# Side-chain swaps in a minibinder against DXP synthase

The starting design was a 93-residue minibinder modelled against bacterial 1-deoxy-D-xylulose-5-phosphate (DXP) synthase. Every structure and outcome here is a computational prediction, with no assay behind it.

Target sequence, possibly a single domain: MPSKSSTQSRIIWIECKGDDGIVGPARIGRVTFSKSGKSLYYRGDRFVTLAGQGFKSNYMRVGTHEHYWISRCRKDGRDALYNTDIVIDDEVQEEYWTEIRKKAENVNISCFQATGKTTR

Starting binder: DEEFEFDFENYDFEDADDIFQYLQEQLIILRERGYSNEEILEILRRLLFAMSGEFAKLLTDDGIEEYLAEFNPDSEDYRIMKSVLDWYLELLQ

Structure prediction before any mutation:
Amino acid sequence: MPSKSSTQSRIIWIECKGDDGIVGPARIGRVTFSKSGKSLYYRGDRFVTLAGQGFKSNYMRVGTHEHYWISRCRKDGRDALYNTDIVIDDEVQEEYWTEIRKKAENVNISCFQATGKTTR
Amino acid sequence: DEEFEFDFENYDFEDADDIFQYLQEQLIILRERGYSNEEILEILRRLLFAMSGEFAKLLTDDGIEEYLAEFNPDSEDYRIMKSVLDWYLELLQ
Repeated sequence: MPSKSSTQSRIIWIECKGDDGIVGPARIGRVTFSKSGKSLYYRGDRFVTLAGQGFKSNYMRVGTHEHYWISRCRKDGRDALYNTDIVIDDEVQEEYWTEIRKKAENVNISCFQATGKTTR
Repeated sequence: DEEFEFDFENYDFEDADDIFQYLQEQLIILRERGYSNEEILEILRRLLFAMSGEFAKLLTDDGIEEYLAEFNPDSEDYRIMKSVLDWYLELLQ
């Protein structure tokens, strides 16, 4: 039996921060984590924690200067730090709506808009 | 508190990284709301204390040490996170 809880893969919120604000829509996708949990992998890219160095961001894509806000998808859907459009990756769309959001009637929704948590 | 409410019940924390990411999110929100570093430190300690009955097994000495080792030690976020997590480790002893 594995000694850790579910470390194989997870559905995750991914929001890219650009020089002048948010770059493109946020994405909901499947990621895997390194054994230590300090790296995550999404669509072949490796991300490492910024460890407090980011401006409203917590991860950097390795090999680039791209900063991201990456977090678990919440049960209430309030994942966005700032207002953004969201695109749900096809391979997680059904699971996101049925298992995380508990809104099976929404399983065909592949994109929507989210209100950010900050009010400034 | 009526002004700031903990909402960790909207998460399923499965490992220590879930807790670390949640703490980082709360730090960002508190700064956006204008709290001082001293106020943020106290709030995050109270948050961790409130969470400890449900999630204590997820936070280990090794896991916290590995997490803090990734920080730039000159950052303000490191100072806050280190203080909160060191306090928590002492609480567990």

The binder's acidic N-terminal loop lay against the target's basic Arg10, Arg72, Arg74 and Lys75. Its first helix crossed target Trp69 and Leu81, with flanking salt bridges to target Lys56 and Lys117. The loop after its third helix rested on target Ala51 to Gln53.

Each mutant was compared with the baseline, the best design up to that point.

## E14D/D15E/E32Q

Binder Glu14 paired with target Arg10 and Arg72, binder Asp15 with target Arg10, and helix 1's Glu32 with target Lys56. Predicted binding was essentially unchanged, and the baseline stayed.

Binder Asp14 retained only the Arg72 bridge, Glu15 kept its bridge, and Gln32 hydrogen-bonded to target Lys56. A neutral amide apparently could stand in for that acid.

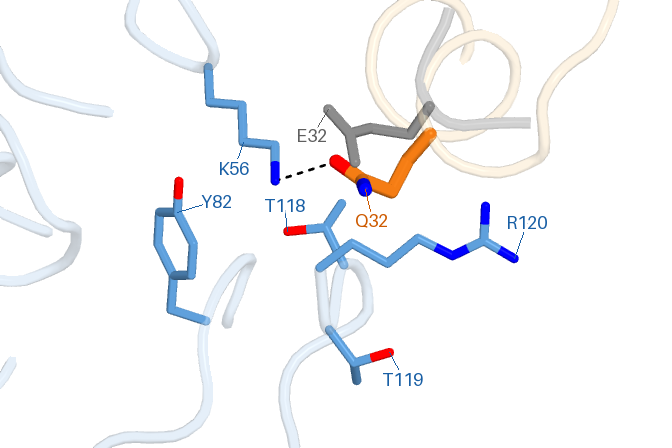
E32Q near target Lys56 and Thr118, with the old side chain gray, the new one orange and target residues blue. Each close-up shows one of several predicted models, with close polar atoms joined by dashes; a bond that most other predictions lack is treated as absent in the text.

## N10L/D77K

Binder loop residue Asn10 hydrogen-bonded to target Asp76 and the Lys75 backbone, while Asp77 in binder helix 4 grazed target Gly52. The modelled interface improved, making this the baseline.

Binder Leu10 kept the backbone bond and leaned on target Arg74. Binder Lys77 bonded to the backbone of target Gly54, plausibly because lysine can donate a hydrogen bond to a carbonyl and aspartate cannot. Neither swap was tested alone.

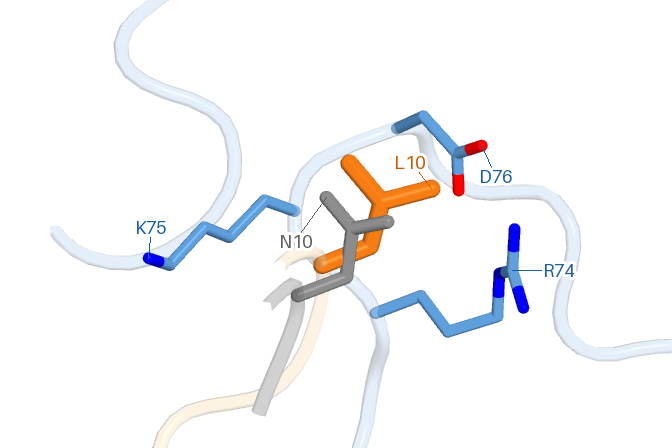
N10L beside target Arg74, Lys75 and Asp76.

## E14R/I29K/F71L/K77R

Binder Glu14 bridged target Arg10 and Arg72, and binder Ile29 touched target Leu81 and Lys117. The binder's Phe71 and Lys77 both met target Gly52. A large predicted loss followed.

No reliable pose emerged. Placing positive charges beside the target's own may have caused repulsion.

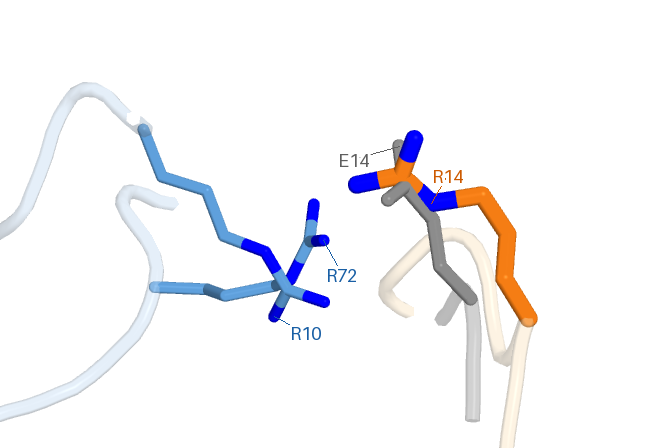
E14R overlaid on the earlier pose, near target Arg10 and Arg72.

## Q21R/Q24S

In binder helix 1, Gln21 bonded to the backbone of target Ile70, and Gln24 brushed target Trp69. The pair was computed to be strongly unfavorable.

Binder Arg21 met target Phe33 instead, Ser24 had no lasting partner, and several polar contacts elsewhere disappeared. Arginine may have been too long for this site.

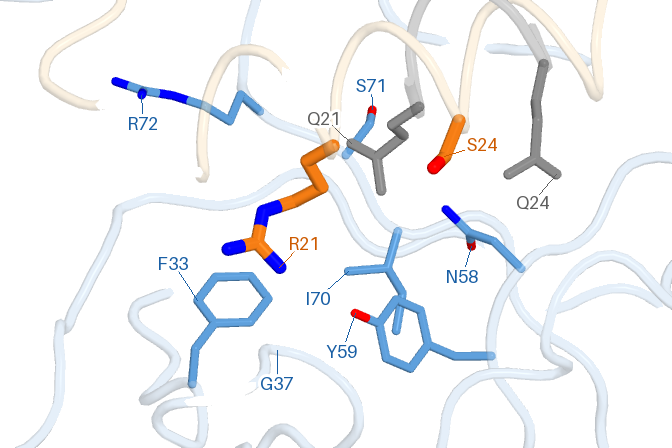
Q21R/Q24S with target Phe33, Asn58, Ile70 and Ser71.

## D12E/D17I

The binder's loop Asp12 formed a salt bridge with target Lys75, while its helix 1 Asp17 scarcely reached target Ser5. Predicted binding was sharply reduced.

The binder could not be placed with confidence. A longer acid may have strained the loop, or isoleucine may have suited the polar surroundings poorly.

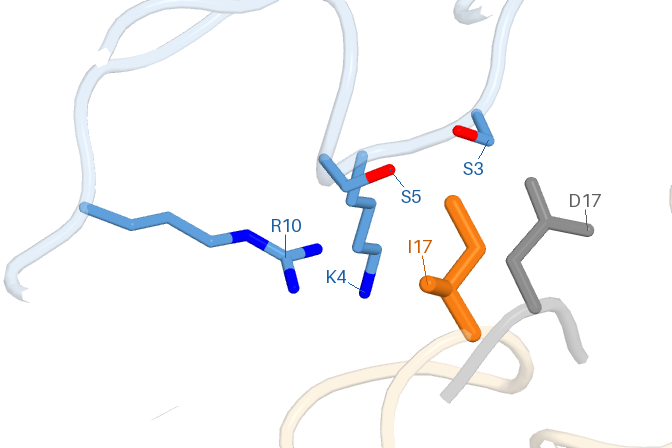
D17I near target Lys4, Ser5 and Arg10.

## E14N/I28L/E70D

Binder Glu14 paired with target Arg10 and Arg72, binder Ile28 sat on target Lys56 and Trp69, and Glu70 in binder helix 3 bridged target Lys38. The swaps were computed to be roughly neutral and were not kept.

Binder Asn14 lost steady contact, but Leu28 preserved the packing and added target Leu81, and Asp70 held its bridge. The charge at position 14 therefore seemed dispensable.

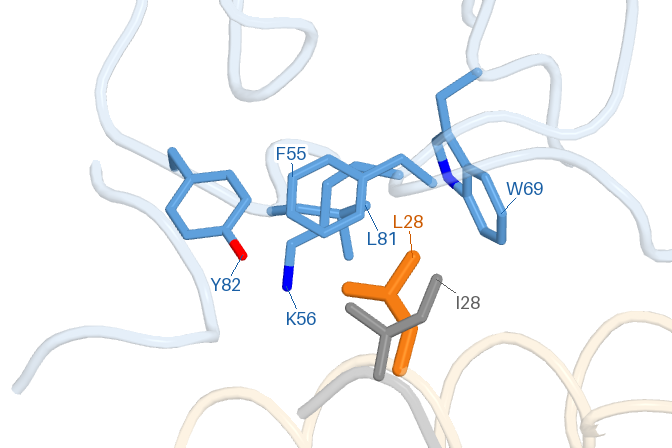
I28L against target Lys56, Trp69 and Leu81.

## E32T/N72Y/S75N

Binder Glu32 engaged target Lys56, Tyr82 and Thr118. In the binder's later loop, Asn72 held target Ala51 and Gln53, and Ser75 skimmed the same stretch. The modelled interface deteriorated greatly.

Binder Thr32 kept only a hydrogen bond to target Lys56, Tyr72 disengaged, and Asn75 made little contact. Weakening two patches together probably explained the loss.

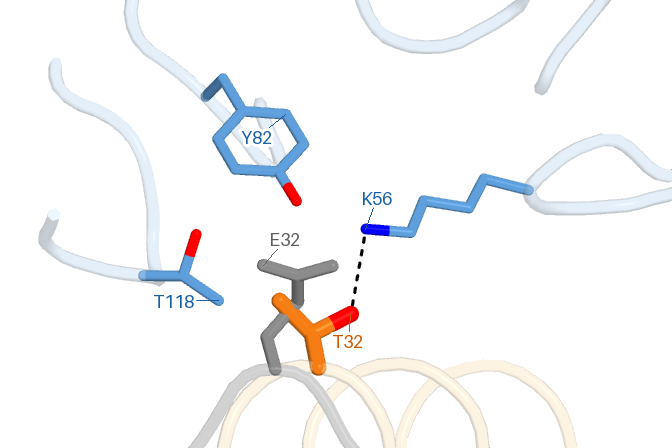
E32T near target Lys56, Tyr82 and Thr118.

## D7N/L10D/E32D/K77I

Binder Asp7 and Leu10 contacted target Arg74, binder Glu32 bonded to target Lys56 and Tyr82, and binder Lys77 to the target's Gly54 backbone. This combination was expected to reduce affinity.

In the binder, Asn7 and Asp10 largely let go, Asp32 kept its bonds without the packing, and Ile77 lost the backbone bond. New packing around target Phe55 apparently did not compensate.

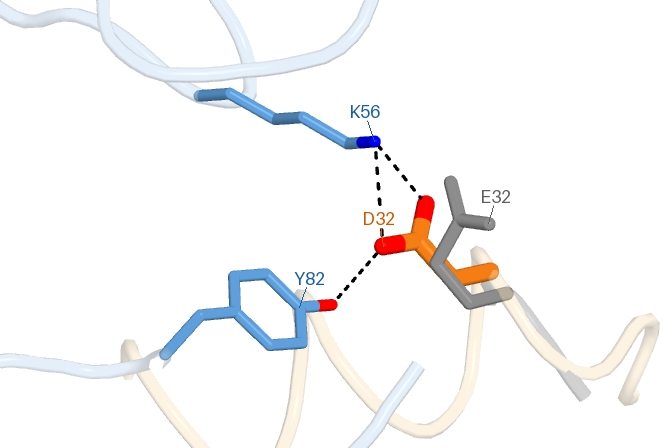
E32D near target Lys56 and Tyr82, with the old binder overlaid on the new pose.

## E9W/Y11D/D15N/Q21N

Binder Glu9, Tyr11, Asp15 and Gln21 made polar contacts with target Lys75, Arg74, Arg10 and Ile70, respectively. The result was a predicted gain, and all four swaps entered the baseline.

Binder Asp11 formed salt bridges with target Arg72 and Arg74 and bonded to the Lys75 backbone, while the other new residues made little contact. An acid amid these basic side chains was the likeliest contributor, though it was not isolated.

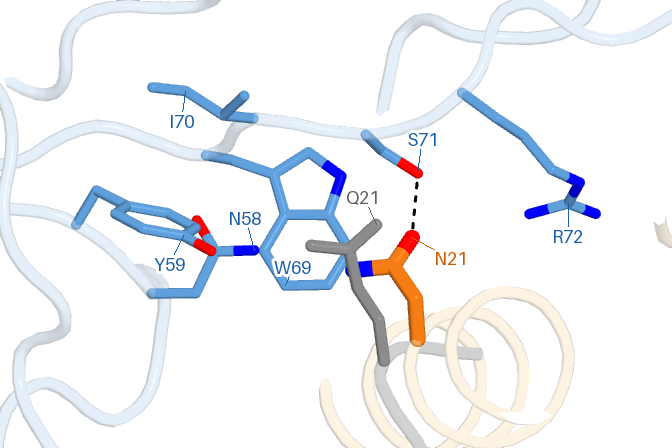
Q21N among target Asn58, Trp69, Ile70 and Ser71.

## D11Y/D17I/R33K/E70D

Binder Asp11 bridged target Arg72 and Arg74, and Arg33 in binder helix 1 bonded to the backbone at target Lys117 and Arg120. Binder Asp17 and Glu70 were hardly engaged. Predicted binding fell steeply.

No dependable pose remained. Restoring tyrosine removed a well-placed charge, but earlier baselines had carried it, so the other swaps probably contributed.

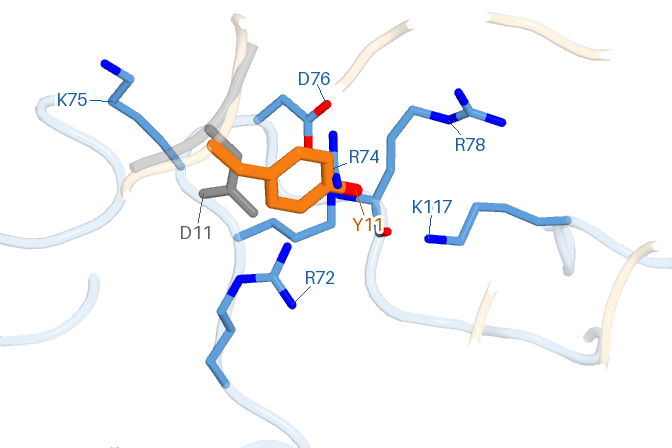
D11Y overlaid on the earlier pose, near target Arg72, Arg74 and Lys75.

## D11Y/D17I/N72D

The same swaps at binder positions 11 and 17 now accompanied one at Asn72, which touched target Ala51 and Gln53. This set was computed to be highly unfavorable.

Placement was again uncertain. All three mutants containing D17I had now lost a clear pose, casting suspicion on it, although the sparse contacts of binder Asp17 offered no explanation.

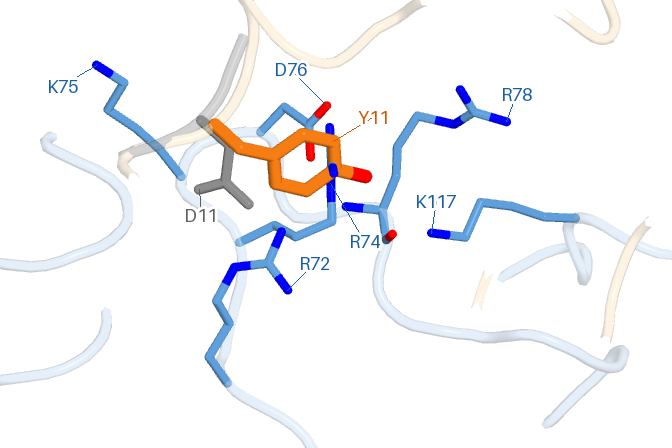
D11Y superimposed on the earlier pose, beside target Arg72, Arg74 and Arg78.

## F13L/I29T/K77Q

Binder loop residue Phe13 lay on target Arg72, and binder Ile29 on target Leu81 and Lys117. Binder Lys77 bonded to the target backbone at Gly54, Phe55 and Ser57. The predicted loss was large.

Without a trustworthy pose the cause stayed open, but the swaps removed an aromatic ring, hydrophobic surface and a charged donor together.

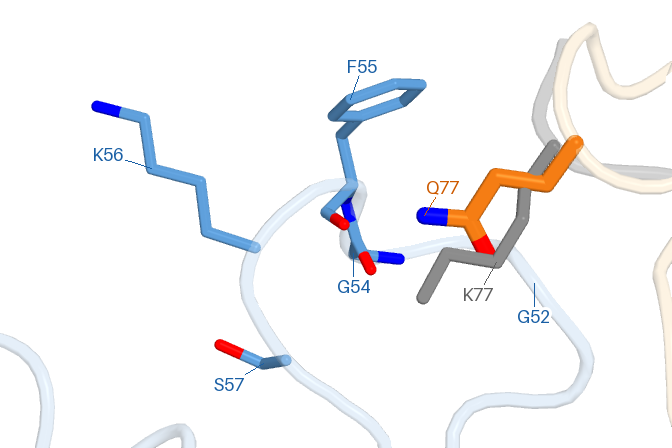
K77Q overlaid on the earlier pose, near target Gly54, Phe55 and Ser57.

## D12N/E32Y/R33K/E70D

Binder Asp12 and Glu32 paired with target Lys75 and Lys56, respectively. Binder Arg33 held the target's C-terminal backbone, and binder Glu70 grazed target Ala51. These swaps were expected to reduce affinity greatly.

The complex had no convincing arrangement, perhaps because two acids facing lysines were neutralized at once.

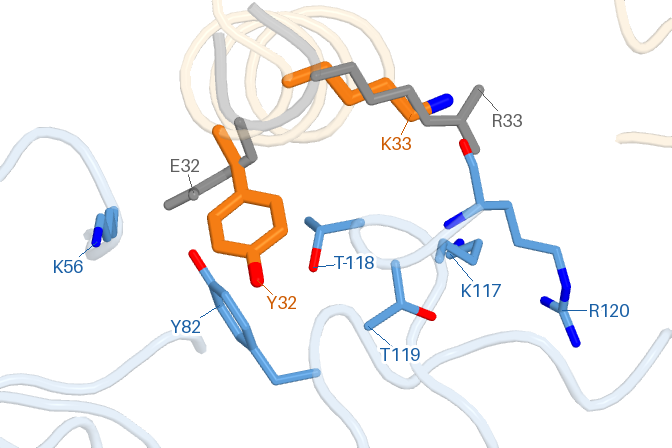
E32Y/R33K overlaid on the earlier pose, near target Lys56, Tyr82 and Arg120.

## E25Q/I29F

One turn apart on binder helix 1, Glu25 and Ile29 both touched target Leu81 and Lys117, the acid also lying across target Trp69. The modelled interface deteriorated severely.

No pose was secure. Glutamine could not keep the salt bridge to target Lys117, and phenylalanine may have crowded the patch.

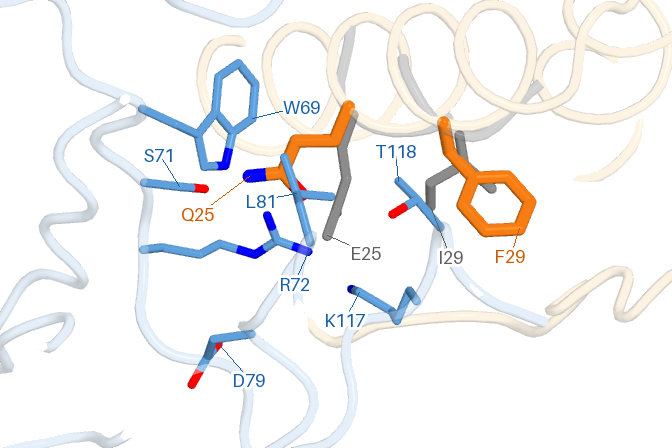
E25Q/I29F overlaid on the earlier pose, near target Trp69, Leu81 and Lys117.

## D7E/I29V/R31Y/E70H

Binder Asp7 bridged target Arg74 and Arg78. Binder Ile29 and Arg31 rested on target Leu81 and Phe55, respectively, while binder Glu70 was peripheral. Predicted binding was much reduced.

The binder's position was unresolved. D7E and I29V preserved chemistry but altered reach, which may have mattered, as may the two added rings.

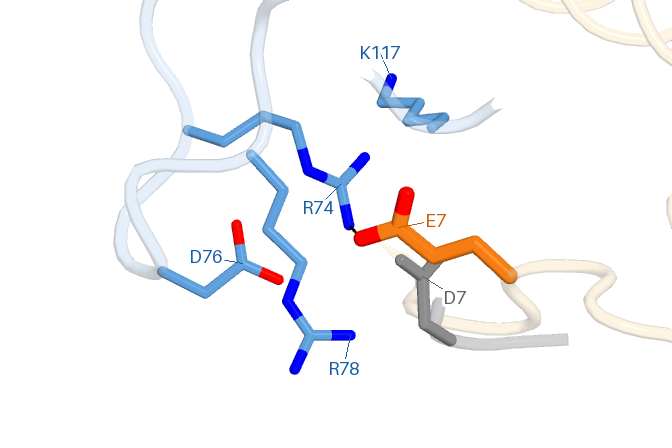
D7E near target Arg74, Asp76 and Arg78.

## Q24M/I28V/R31L/E32M

Along binder helix 1, Gln24 and Ile28 touched target Trp69, Arg31 met target Phe55, and Glu32 bonded to target Lys56 and Tyr82. The mutant showed a heavy predicted loss.

It had no credible pose, suggesting that a greasier helix face could not replace specific polar pairing and fit.

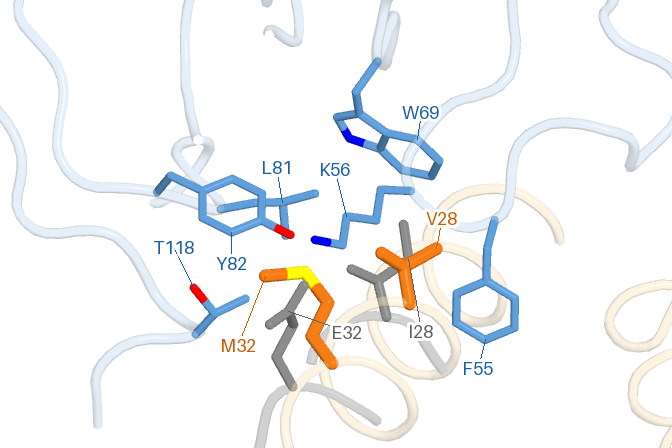
I28V/E32M overlaid on the earlier pose, near target Lys56, Trp69 and Tyr82.

## E54K/N72D/S75T

Glu54 in binder helix 2 had no stable target partner. Binder Asn72 met target Ala51 and Gln53, and binder Ser75 touched target Gly52. Predicted binding improved, and this became the baseline.

Binder Asp72 kept its backbone bond and hydrogen-bonded to target Gln53, which binder Thr75, with its extra methyl, also reached. Binder Lys54 stayed unengaged, while binder Trp9 gained contact with target Asp76. A snugger loop may have helped, but no swap was isolated.

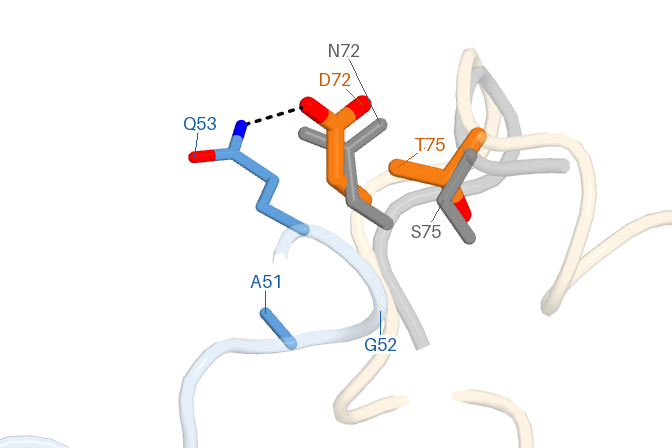
N72D/S75T against target Ala51, Gly52 and Gln53.

## D12S/R33A/E70H

Binder Asp12 nestled among target Arg72, Arg74 and Lys75, whereas binder Arg33 and Glu70 made only glancing contacts. The swaps were computed to be very unfavorable.

No firm pose resulted. Removing an acid from the basic cluster was a plausible cause.

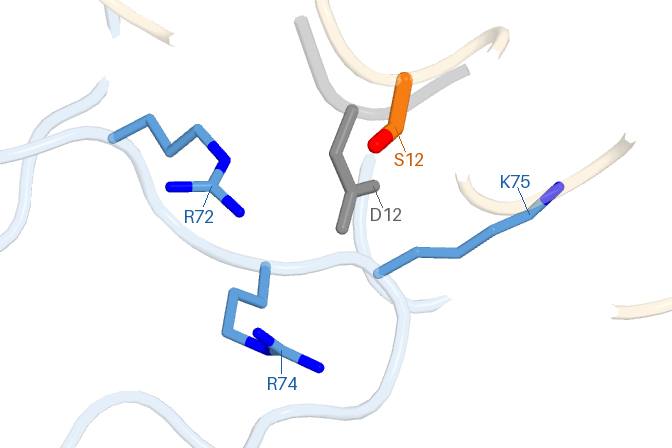
D12S overlaid on the earlier pose, among target Arg72, Arg74 and Lys75.

## E25V/I29L/D72E

Binder Glu25 engaged target Trp69 and Lys117, binder Ile29 touched target Leu81, and binder Asp72 bonded to target Ala51 and Gln53. Affinity was expected to drop substantially.

The pose was too uncertain to read. Valine could not form the salt bridge, and the two conservative swaps may have disturbed the fit.

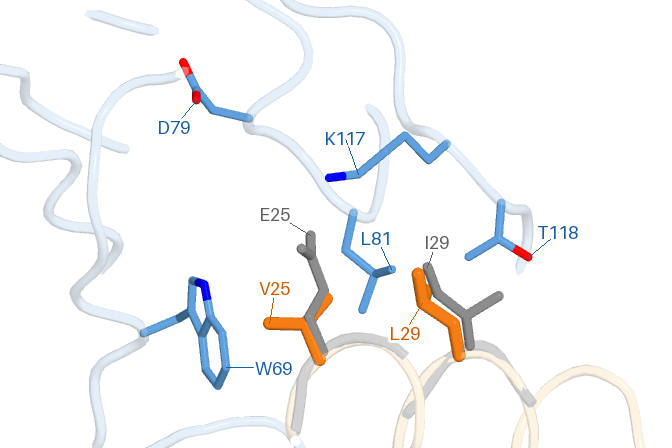
E25V/I29L overlaid on the earlier pose, near target Trp69, Leu81 and Lys117.

## What the predictions favored

The best design combined N10L/D77K, E9W/Y11D/D15N/Q21N and E54K/N72D/S75T. Its interface was confidently modelled, and predicted binding was greatly improved over the start.

Final binder: DEEFEFDFWLDDFENADDIFNYLQEQLIILRERGYSNEEILEILRRLLFAMSGKFAKLLTDDGIEEYLAEFDPDTEKYRIMKSVLDWYLELLQ

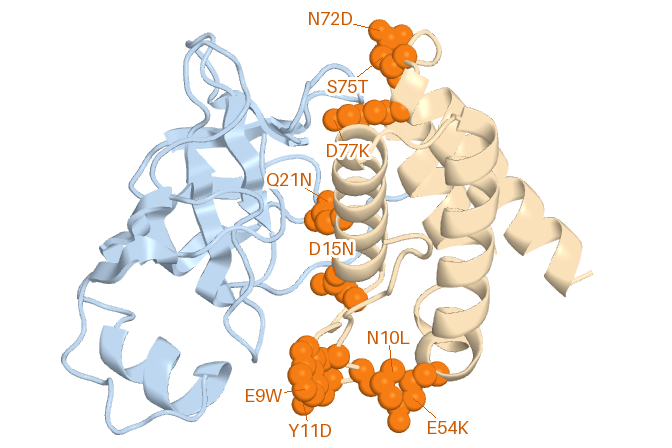
The final complex, with the target pale blue, the binder pale orange and side chains that differ from the start as orange spheres.

Against target Arg72, Arg74, Lys75 and Arg78, the predictions favored short acids at binder positions 7, 11 and 12, supported by the ring of Phe13. Binder Asp17 and Asp18 extended this charge matching to target Lys4 and Arg10, while positions 14 and 15 tolerated asparagine.

On binder helix 1, they favored aliphatic side chains at 28 and 29 over the target's Trp69 and Leu81 patch, flanked by glutamates at 25 and 32 for target Lys117 and Lys56. Leucine at 28 and glutamine at 32 were tolerated. Along target Ala51 to Ser57, they favored the binder's compact Asp72 and Thr75, with Lys77 donating hydrogen bonds to the target backbone.

Because swaps always came in groups, the cautions remained inferences. The predictions argued against replacing binder Ile29 or Glu25, putting isoleucine at 17 or arginine at 14 or 21, and making position 32 short or hydrophobic.